Side-chain substitutions at the interface of an antibody Fv and an archaeal exosome protein

An arginine on one helix of the target, an exosome protein from Candidatus Verstraetearchaeota, meets three heavy-chain residues of the starting antibody Fv. Nearby, a tyrosine and a leucine also face the heavy chain, while a proline and several charged residues face the light chain. All structures and outcomes described here are computed, and none has been confirmed by experiment.

Target sequence: MLNMKEYKIYSISLSTIVHATEDKEKVKSAIFNIIPRNLVNLFTINEINVKGHYGNPITLLSLEINNPDITNEIFEFIIKSIPKEELALIKNNPSLYCDDRSIFLRIDKQYAYLGIIKLSFLDDVIKIKINVLNPLALLSKL

Starting design: VH: QVQLQESGPGLVAPSQSLSITCTVSGFSLTRFQVNWVRQPPGKGLEWLGMILLDGDTRYNSALKSRLSISKDNSKSQVFLKMNSLHTDDTARYYCARSYNAKFDYWGQGTTLTVSS VL: DIVLTQSPASLSASVGETVTITCRASGNISSYLAWYQQKQGKSPQLLVYYAEYLADGVPSRFSGSGSGTQYSLKINSLQPDDFGSYYCQHYYNFPLTFGGGTKLEIK

In silico complex, binder last:
């Protein structure tokens, strides 16, 4: 269990692509399964329709969390949804998961739809960006 | 107050069908998955299946040809149907809410006896 | 399907003792494991999730541990209310499965 002093999360964003062959509502439910269910009604997923590399239609989905009253709660929920084996991968190589201002996580989209949160190194994922002061220090304390 | 309550027929003959209703309160079926789990007398727990937020389902591999789970979000009800009952299907049947695939609230269960 | 094997199947202990129950998975489940307590005649209750996190309201004398295929539930300083059956459950993939259970009885 996370046992550290309070830290300051400035924002959290979740984003993914809905491919032309996918059901958009299933992908939205996968996004909502990553955050606390009691907070879901506070958010609306933004949609942007664009053309992909070959001109095919795709939808970009994003969820932005900027409310400082709840960003720490949502961060803790996400971290508690990652088992210790996967947290150990992050802790062993923290620079792979952050830059100077942000932590980056990639979640398996298909398992998130099923309600199981798994880190993934593949391309078809839900991306989570967590803006925080001193990301490397925070990751080392997980 | 999160609550789940099962109701079913109690006694059913072999080869017939089972229908059990899970009535939920204190949460929305559009926000939480619900599972069915059974427990034969004196034995362990067996997961039967799950209904997702959008109504899609996942089933126990051995039982899926006989199982059907559905729901009515507006009535706050989840339904379990099981066809071609055997005496081995005698058990206590639970519905349980899941939150990221762990079962945080359970009903009290309802007993089904399959006997001629 | 992933099979979970619990041991022991039954265990007798006195109030105040410390006990450990184990759960072995037939394949790697990467800490996607929960523990449930079921008291006689009652529904199961969630104790532990992700192998080591306590569910809300669970006393700190309960602790989960393990990784890979080997997991344990430890109960320090047993109380009268702790007697009953304990089940592990994995949620690494589908189908979800339970262990066979461990019955903890008062000596």
């Amino acid at each position: 269990m996370l046992n550290m002093k309070e830290y300051k999360i400035y924002s959290i964003s979740l984003s993914t692509i809905v491919h032309a062959t996918e059901d958009k509502e299933k992908v939205k439910s996968a996004i909502f399964n990553i955050i606390p269910r009691n907070l879901v009604n506070l958010f609306t997923i933004n949609e942007i329709n664009v053309k992909g590399h070959y001109g095919n239609p795709i939808t970009l989905l994003s969820l932005e969390i900027n409310n400082p009253d709840i960003t720490n709660e949502i961060f803790e929920f996400i971290i508690k949804s990652i088992p210790k084996e996967e947290l150990a991968l992050i802790k062993n190589n923290p620079s792979l998961y952050c830059d100077d201002r942000s932590i980056f996580l990639r979640i398996d989209k298909q398992y998130a739809y099923l309600g199981i949160i798994k880190l993934s190194f593949l391309d078809d994922v839900i991306k989570i960006k967590i803006n925080v002061l001193n990301p490397l220090a925070l990751l080392s304390k997980l | 107050q999160v609550q789940l309550q099962e109701s079913g027929p109690g006694l059913v003959a072999p080869s017939q069908s089972l229908s059990i209703t899970c009535t939920v309160s204190g949460f929305s079926l559009t926000r939480f998955q619900v599972n069915w789990v059974r427990q034969p007398p004196g034995k362990g727990l067996e997961w039967l299946g799950m209904i997702l937020l959008d109504g899609d389902t996942r089933y126990n591999s051995a039982l899926k040809s006989r199982l059907s789970i559905s729901k009515d979000n507006s009535k706050s009800q989840v339904f379990l149907k099981m066809n071609s009952l055997h005496t081995d299907d005698t058990a206590r049947y639970y519905c349980a809410r899941s939150y990221n695939a762990k079962f945080d609230y359970w009903g009290q269960g309802t007993t089904l006896t399959v006997s001629s | 399907d992933i099979v979970l094997t619990q041991s022991p199947a039954s265990l007798s202990a006195s109030v105040g003792e410390t006990v450990t129950i184990t759960c072995r998975a037939s394949g790697n489940i990467s800490s996607y494991l929960a523990w449930y307590q079921q008291k006689q005649g009652k529904s199961p209750q969630l104790l532990v999730y992700y192998a080591e996190y306590l569910a809300d309201g669970v006393p700190s004398r309960f602790s989960g541990s393990g990784s890979g295929t080997q997991y344990s539930l430890k109960i320090n300083s047993l109380q009268p209310d702790d007697f009953g059956s304990y089940y592990c459950q994995h949620y690494y993939n589908f189908p979800l499965t339970f262990g066979g259970g461990t019955k903890l009885e008062i000596k």

Binder residues carry the prefix H: (heavy) or L: (light), target residues carry none, and numbering is sequential along each chain. Each trial is compared with the parent, the best design up to that point.

(1) Our calculations indicate that changing H:tyrosine 99 to glutamate strongly disfavors complex formation. In the parent, this CDR-H3 tyrosine lies against Arg37 and Phe77 and hydrogen bonds to the Arg37 backbone. The variant cannot be placed reliably on the target. Although glutamate might pair with arginine, the position probably needs the broad ring that covers both target side chains.

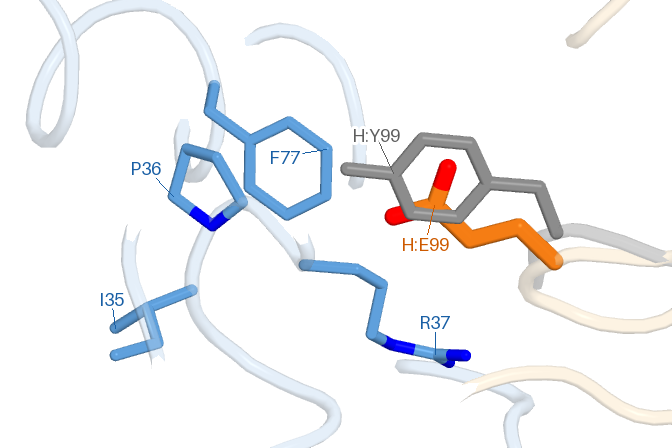
H:Tyrosine 99 to glutamate, overlaid on the parent's pose near Arg37 and Phe77, with the old side chain gray, the new one orange and target residues blue. Throughout, dashed lines are the polar contacts of just the one model drawn; the text counts only contacts that most of the models share.

(2) Where L:serine 30 to tyrosine and L:tyrosine 91 to leucine are made together, predicted affinity falls steeply. L:Ser30 only grazes Pro83 and Glu85, as L:Tyr91 does Ile116, yet the variant has no dependable binding mode. Such slight contacts do not explain the loss, and neither substitution can be blamed individually.

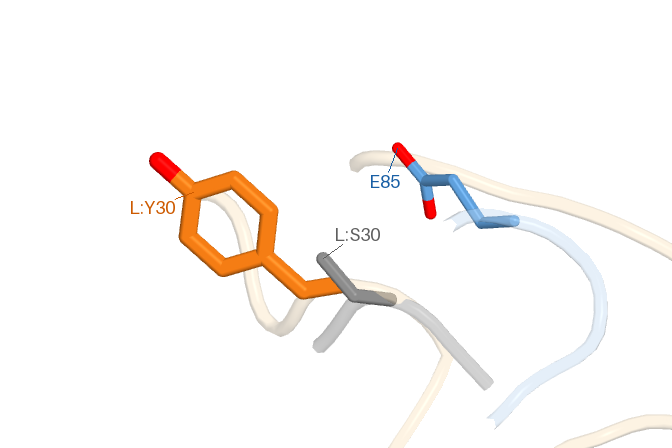
L:Serine 30 to tyrosine, shown with Glu85.

(3) In the mutant L:phenylalanine 94 to leucine, predicted target binding is enhanced. The CDR-L3 phenylalanine rests on Leu114 and Ile116, whereas leucine retains only Leu114, and H:Ala101 also loses its contact with Ile116. The smaller hydrophobic side chain may sit more comfortably beside Leu114, though the contacts alone do not account for the gain. This variant becomes the parent.

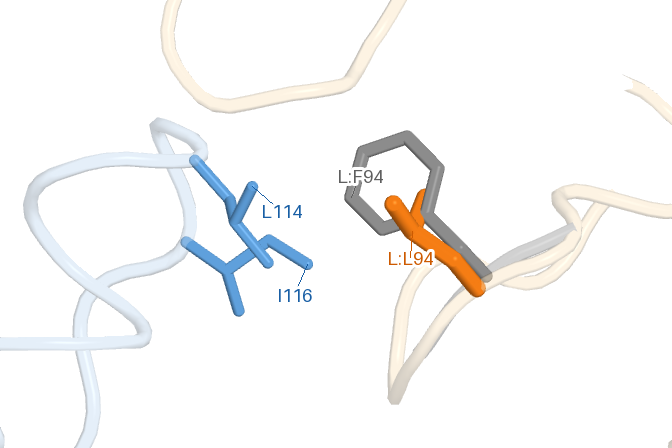
L:Phenylalanine 94 to leucine, shown with Leu114 and Ile116.

(4) It seems that H:asparagine 100 to leucine, when placed in the parent, is highly unfavorable to predicted binding. The asparagine hydrogen bonds to Ser81 in this parent, and without it the model finds no convincing arrangement of the complex. Leucine is similar in size but cannot hydrogen bond through its side chain, which suggests that polarity matters here.

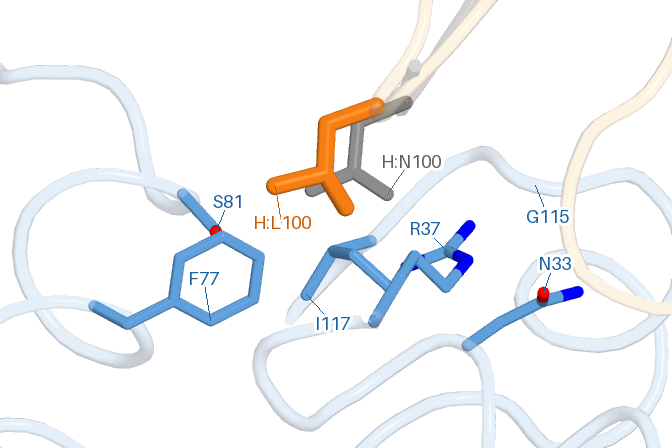
H:Asparagine 100 to leucine, overlaid on the parent's pose near Asn33, Arg37, Phe77 and Ser81.

(5) The calculations indicate that L:glutamate 52 to aspartate is roughly neutral toward complex formation. Both acids lie against Lys84 and form a salt bridge with it, so the pairing apparently tolerates a shorter side chain. L:Tyr53 gains contact with Lys80 and a hydrogen bond to the Ile82 backbone, without evident benefit. The parent is retained.

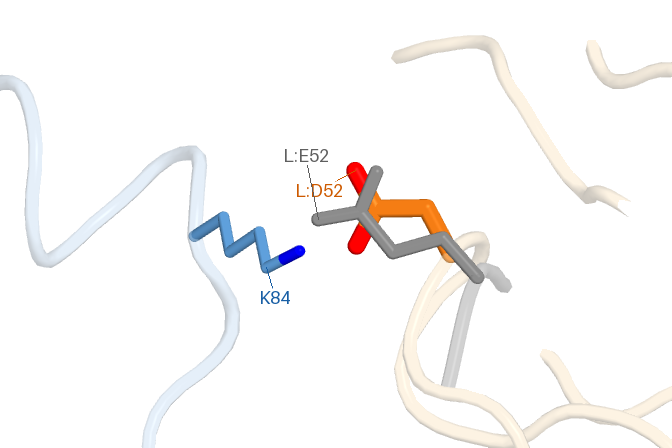
L:Glutamate 52 to aspartate, shown with Lys84.

(6) Where H:arginine 31 to leucine is combined with L:tyrosine 50 to arginine, the binder's predicted affinity climbs. H:Leu31 preserves the backbone hydrogen bond to Arg37 and the contact with Val40, giving up a hydrogen bond to Asn41. L:Tyr50 hydrogen bonds to the Ser81 backbone, whereas L:Arg50 bonds to the backbone of Ile79, Lys80 and Ile82 and adds Lys80 to the existing contacts with Ser81 and Pro83. Arginine suits the exposed carbonyls at a helix end, and leucine suits a valine neighbor, but their contributions cannot be separated. Both are carried forward.

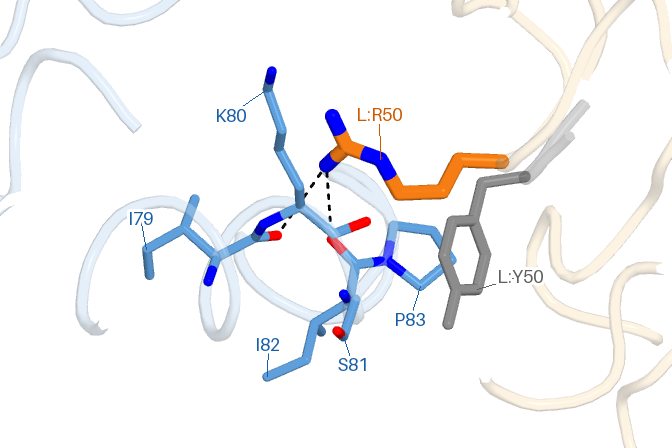
L:Tyrosine 50 to arginine, shown with the segment from Ile79 to Pro83.

(7) With the mutation H:asparagine 100 to leucine, now made in the new parent, predicted target binding is diminished. Here the asparagine hydrogen bonds to Arg37 and the Asn33 backbone. Leucine instead settles against Phe77, Ser81 and Ile117, and H:Asp56 loses its hydrogen bond to Tyr113. Together with trial 4, this suggests that nonpolar contact does not repay the loss of the amide, even though its partners vary between models.

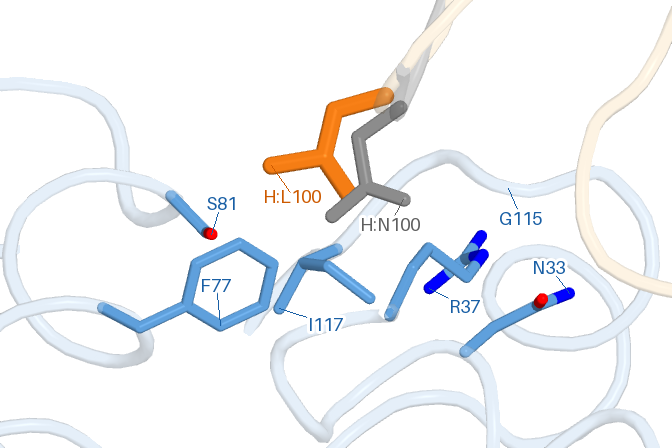
H:Asparagine 100 to leucine, shown with Asn33, Arg37, Phe77, Ser81 and Ile117.

(8) H:Glutamine 33 to tyrosine appears unfavorable to predicted binding. Glutamine hydrogen bonds to the Leu114 backbone, while tyrosine leans on Leu114 and bonds to Asn33 and the Tyr113 backbone. However, H:Leu31 loses Val40, H:Leu52 loses Leu114, and H:Asn100 loses its bond to Arg37. The bulky ring probably makes its own contacts at the expense of its neighbors'.

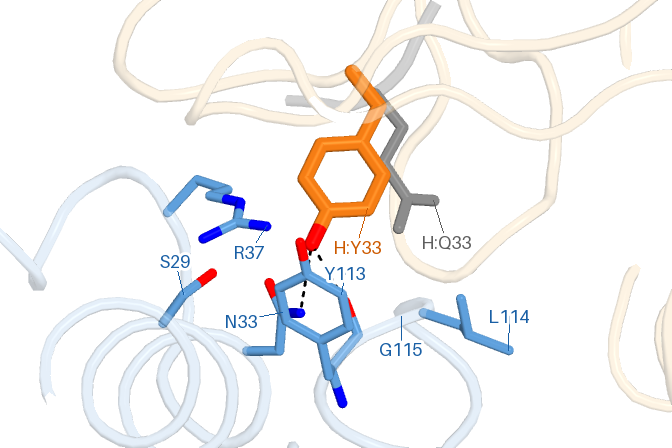
H:Glutamine 33 to tyrosine, shown with Asn33, Tyr113 and Leu114.

(9) Our calculations indicate that H:leucine 53 to serine disfavors complex formation. Leucine rests against Ser29, which the shorter serine scarcely reaches. The contact of H:Leu52 with Leu114, the salt bridge from H:Asp54 to Lys26 and the hydrogen bond from H:Asn100 to Arg37 also disappear. The leucine's bulk may therefore help seat CDR-H2 on the target.

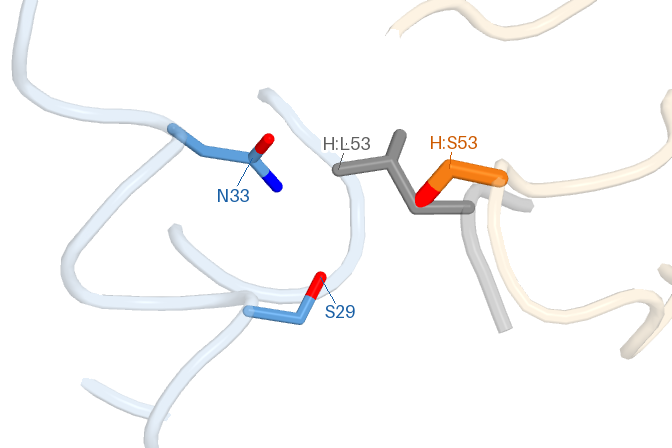
H:Leucine 53 to serine, shown with Ser29 and Asn33.

(10) Where L:serine 31 to threonine is made, predicted affinity is essentially preserved. Serine contacts Pro83 and hydrogen bonds to Glu85 through both backbone and side chain, whereas threonine merely brushes Pro83. Contacts from H:Asp56 to Tyr113, L:Tyr32 to Glu86 and L:Arg50 to Lys80 are lost as well. These interactions seem dispensable in this setting, but the substitution offers no advantage and is not kept.

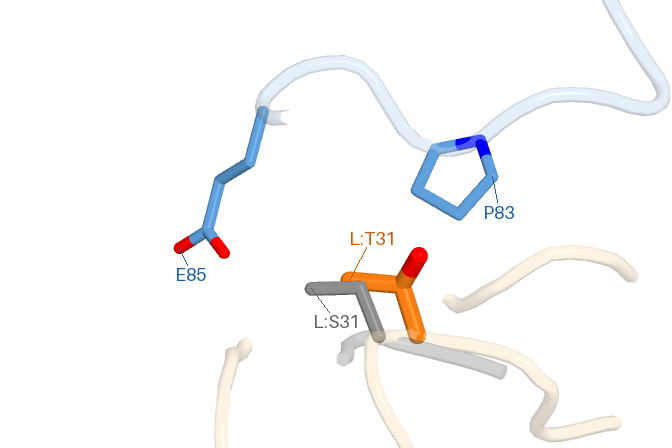
L:Serine 31 to threonine, shown with Pro83 and Glu85.

(11) In the mutant L:tyrosine 53 to lysine, predicted target binding is about unchanged. The tyrosine makes only glancing contact with Lys84, and the lysine has no persistent partner on the target. The ring evidently contributes little in this parent, which stays in place.

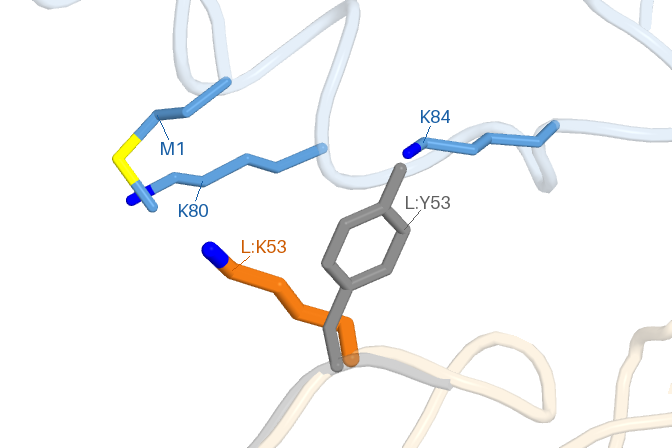
L:Tyrosine 53 to lysine, shown with Lys80 and Lys84.

(12) L:Serine 30 to threonine seems inconsequential for predicted binding. Both residues skim Pro83 and Glu85, and serine also skims Glu86. The L:Gly66 backbone gains a hydrogen bond to Lys84, while L:Gly68 loses one to Glu85 and L:Ser31 loses contact with Pro83. This peripheral position appears to accept either small hydroxyl side chain, and the serine remains.

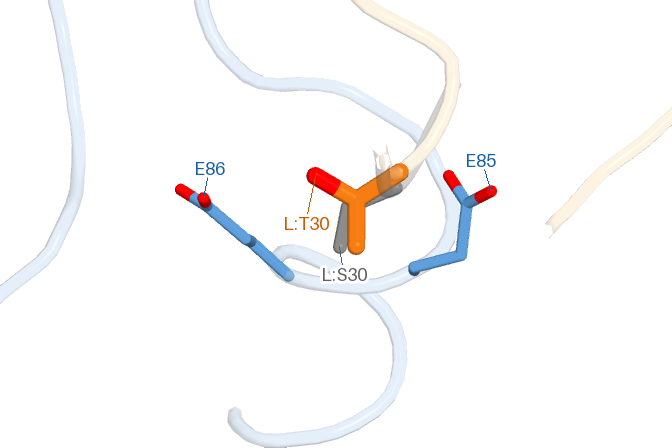
L:Serine 30 to threonine, shown with Glu85 and Glu86.

(13) The calculations indicate that L:tyrosine 53 to alanine favors complex formation. The faint contact with Lys84 disappears, alanine makes no lasting contact of its own, and L:Arg50 loses its hydrogen bond to the Ile82 backbone. The contacts thus leave the gain unexplained. Since lysine brings no such benefit, small size may matter more than removal of the ring itself. The alanine is carried forward.

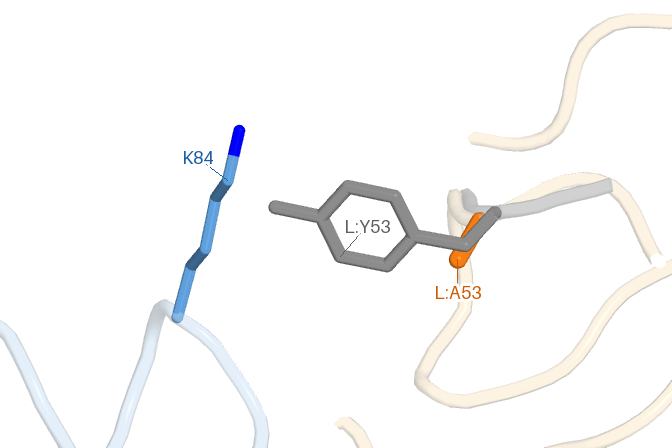
L:Tyrosine 53 to alanine, shown with Lys84.

(14) Where L:arginine 50 to tryptophan accompanies L:tyrosine 92 to tryptophan, predicted affinity slips. L:Trp50 exchanges the arginine's hydrogen bond to the Lys80 backbone for one to the Ile82 backbone, and touches Lys80, Lys84 and Leu87 rather than Lys80, Ile82 and Pro83. L:Trp92 reproduces the tyrosine's contact and backbone hydrogen bond with Lys118. L:Glu52 gains a salt bridge to Lys84, but L:Ser31 loses Pro83 and its backbone bond to Glu85, and L:Tyr32 no longer rests on Glu86. The added bulk may displace CDR-L1, although neither tryptophan is tested alone.

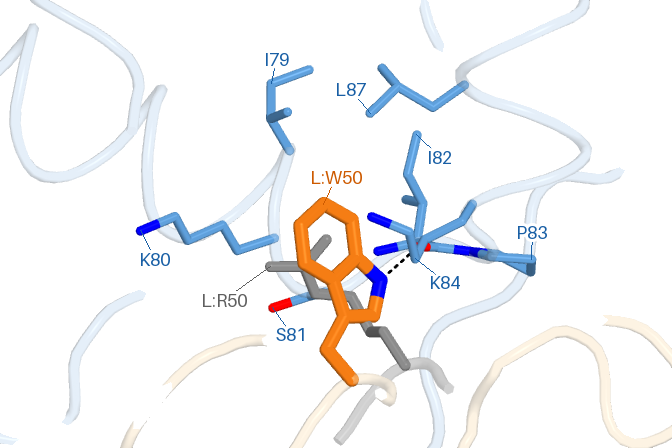
L:Arginine 50 to tryptophan, shown with Lys80, Ile82, Pro83, Lys84 and Leu87.

The best design overall is that of trial 13. It carries H:Leu31, L:Arg50, L:Ala53 and L:Leu94, has a confidently modelled interface, and is predicted to bind far better than the starting design.

Final design: VH: QVQLQESGPGLVAPSQSLSITCTVSGFSLTLFQVNWVRQPPGKGLEWLGMILLDGDTRYNSALKSRLSISKDNSKSQVFLKMNSLHTDDTARYYCARSYNAKFDYWGQGTTLTVSS VL: DIVLTQSPASLSASVGETVTITCRASGNISSYLAWYQQKQGKSPQLLVYRAEALADGVPSRFSGSGSGTQYSLKINSLQPDDFGSYYCQHYYNLPLTFGGGTKLEIK

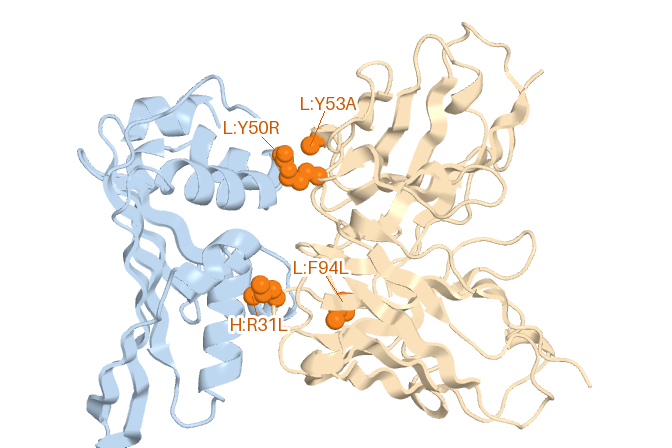
The final complex, with the target pale blue, the binder pale orange and the side chains that differ from the start as orange spheres.

Against this target, the predictions favor an aromatic residue at H:99 to cover Arg37 and Phe77, with a hydrogen-bonding amide beside it at H:100. They favor glutamine at H:33 for the Leu114 backbone, leucine at H:53 against Ser29, leucine at L:94 against Leu114, and alanine at L:53. H:Leu31 at Val40 and L:Arg50 at the helix end near Lys80 are supported only as a pair. The modelled interface also rests on residues never varied: H:Asp54 and H:Asp56 at Lys26 and Tyr113, H:Leu52 at Tyr113 and Leu114, and L:Tyr32 between Pro83 and Lys118. Conservative changes are tolerated at L:30, L:31 and L:52. The predictions argue against glutamate at H:99, leucine at H:100, tyrosine at H:33, serine at H:53, and the combinations of L:Tyr30 with L:Leu91 and L:Trp50 with L:Trp92. More generally, they disfavor a larger side chain whose new contacts come at the cost of those around it.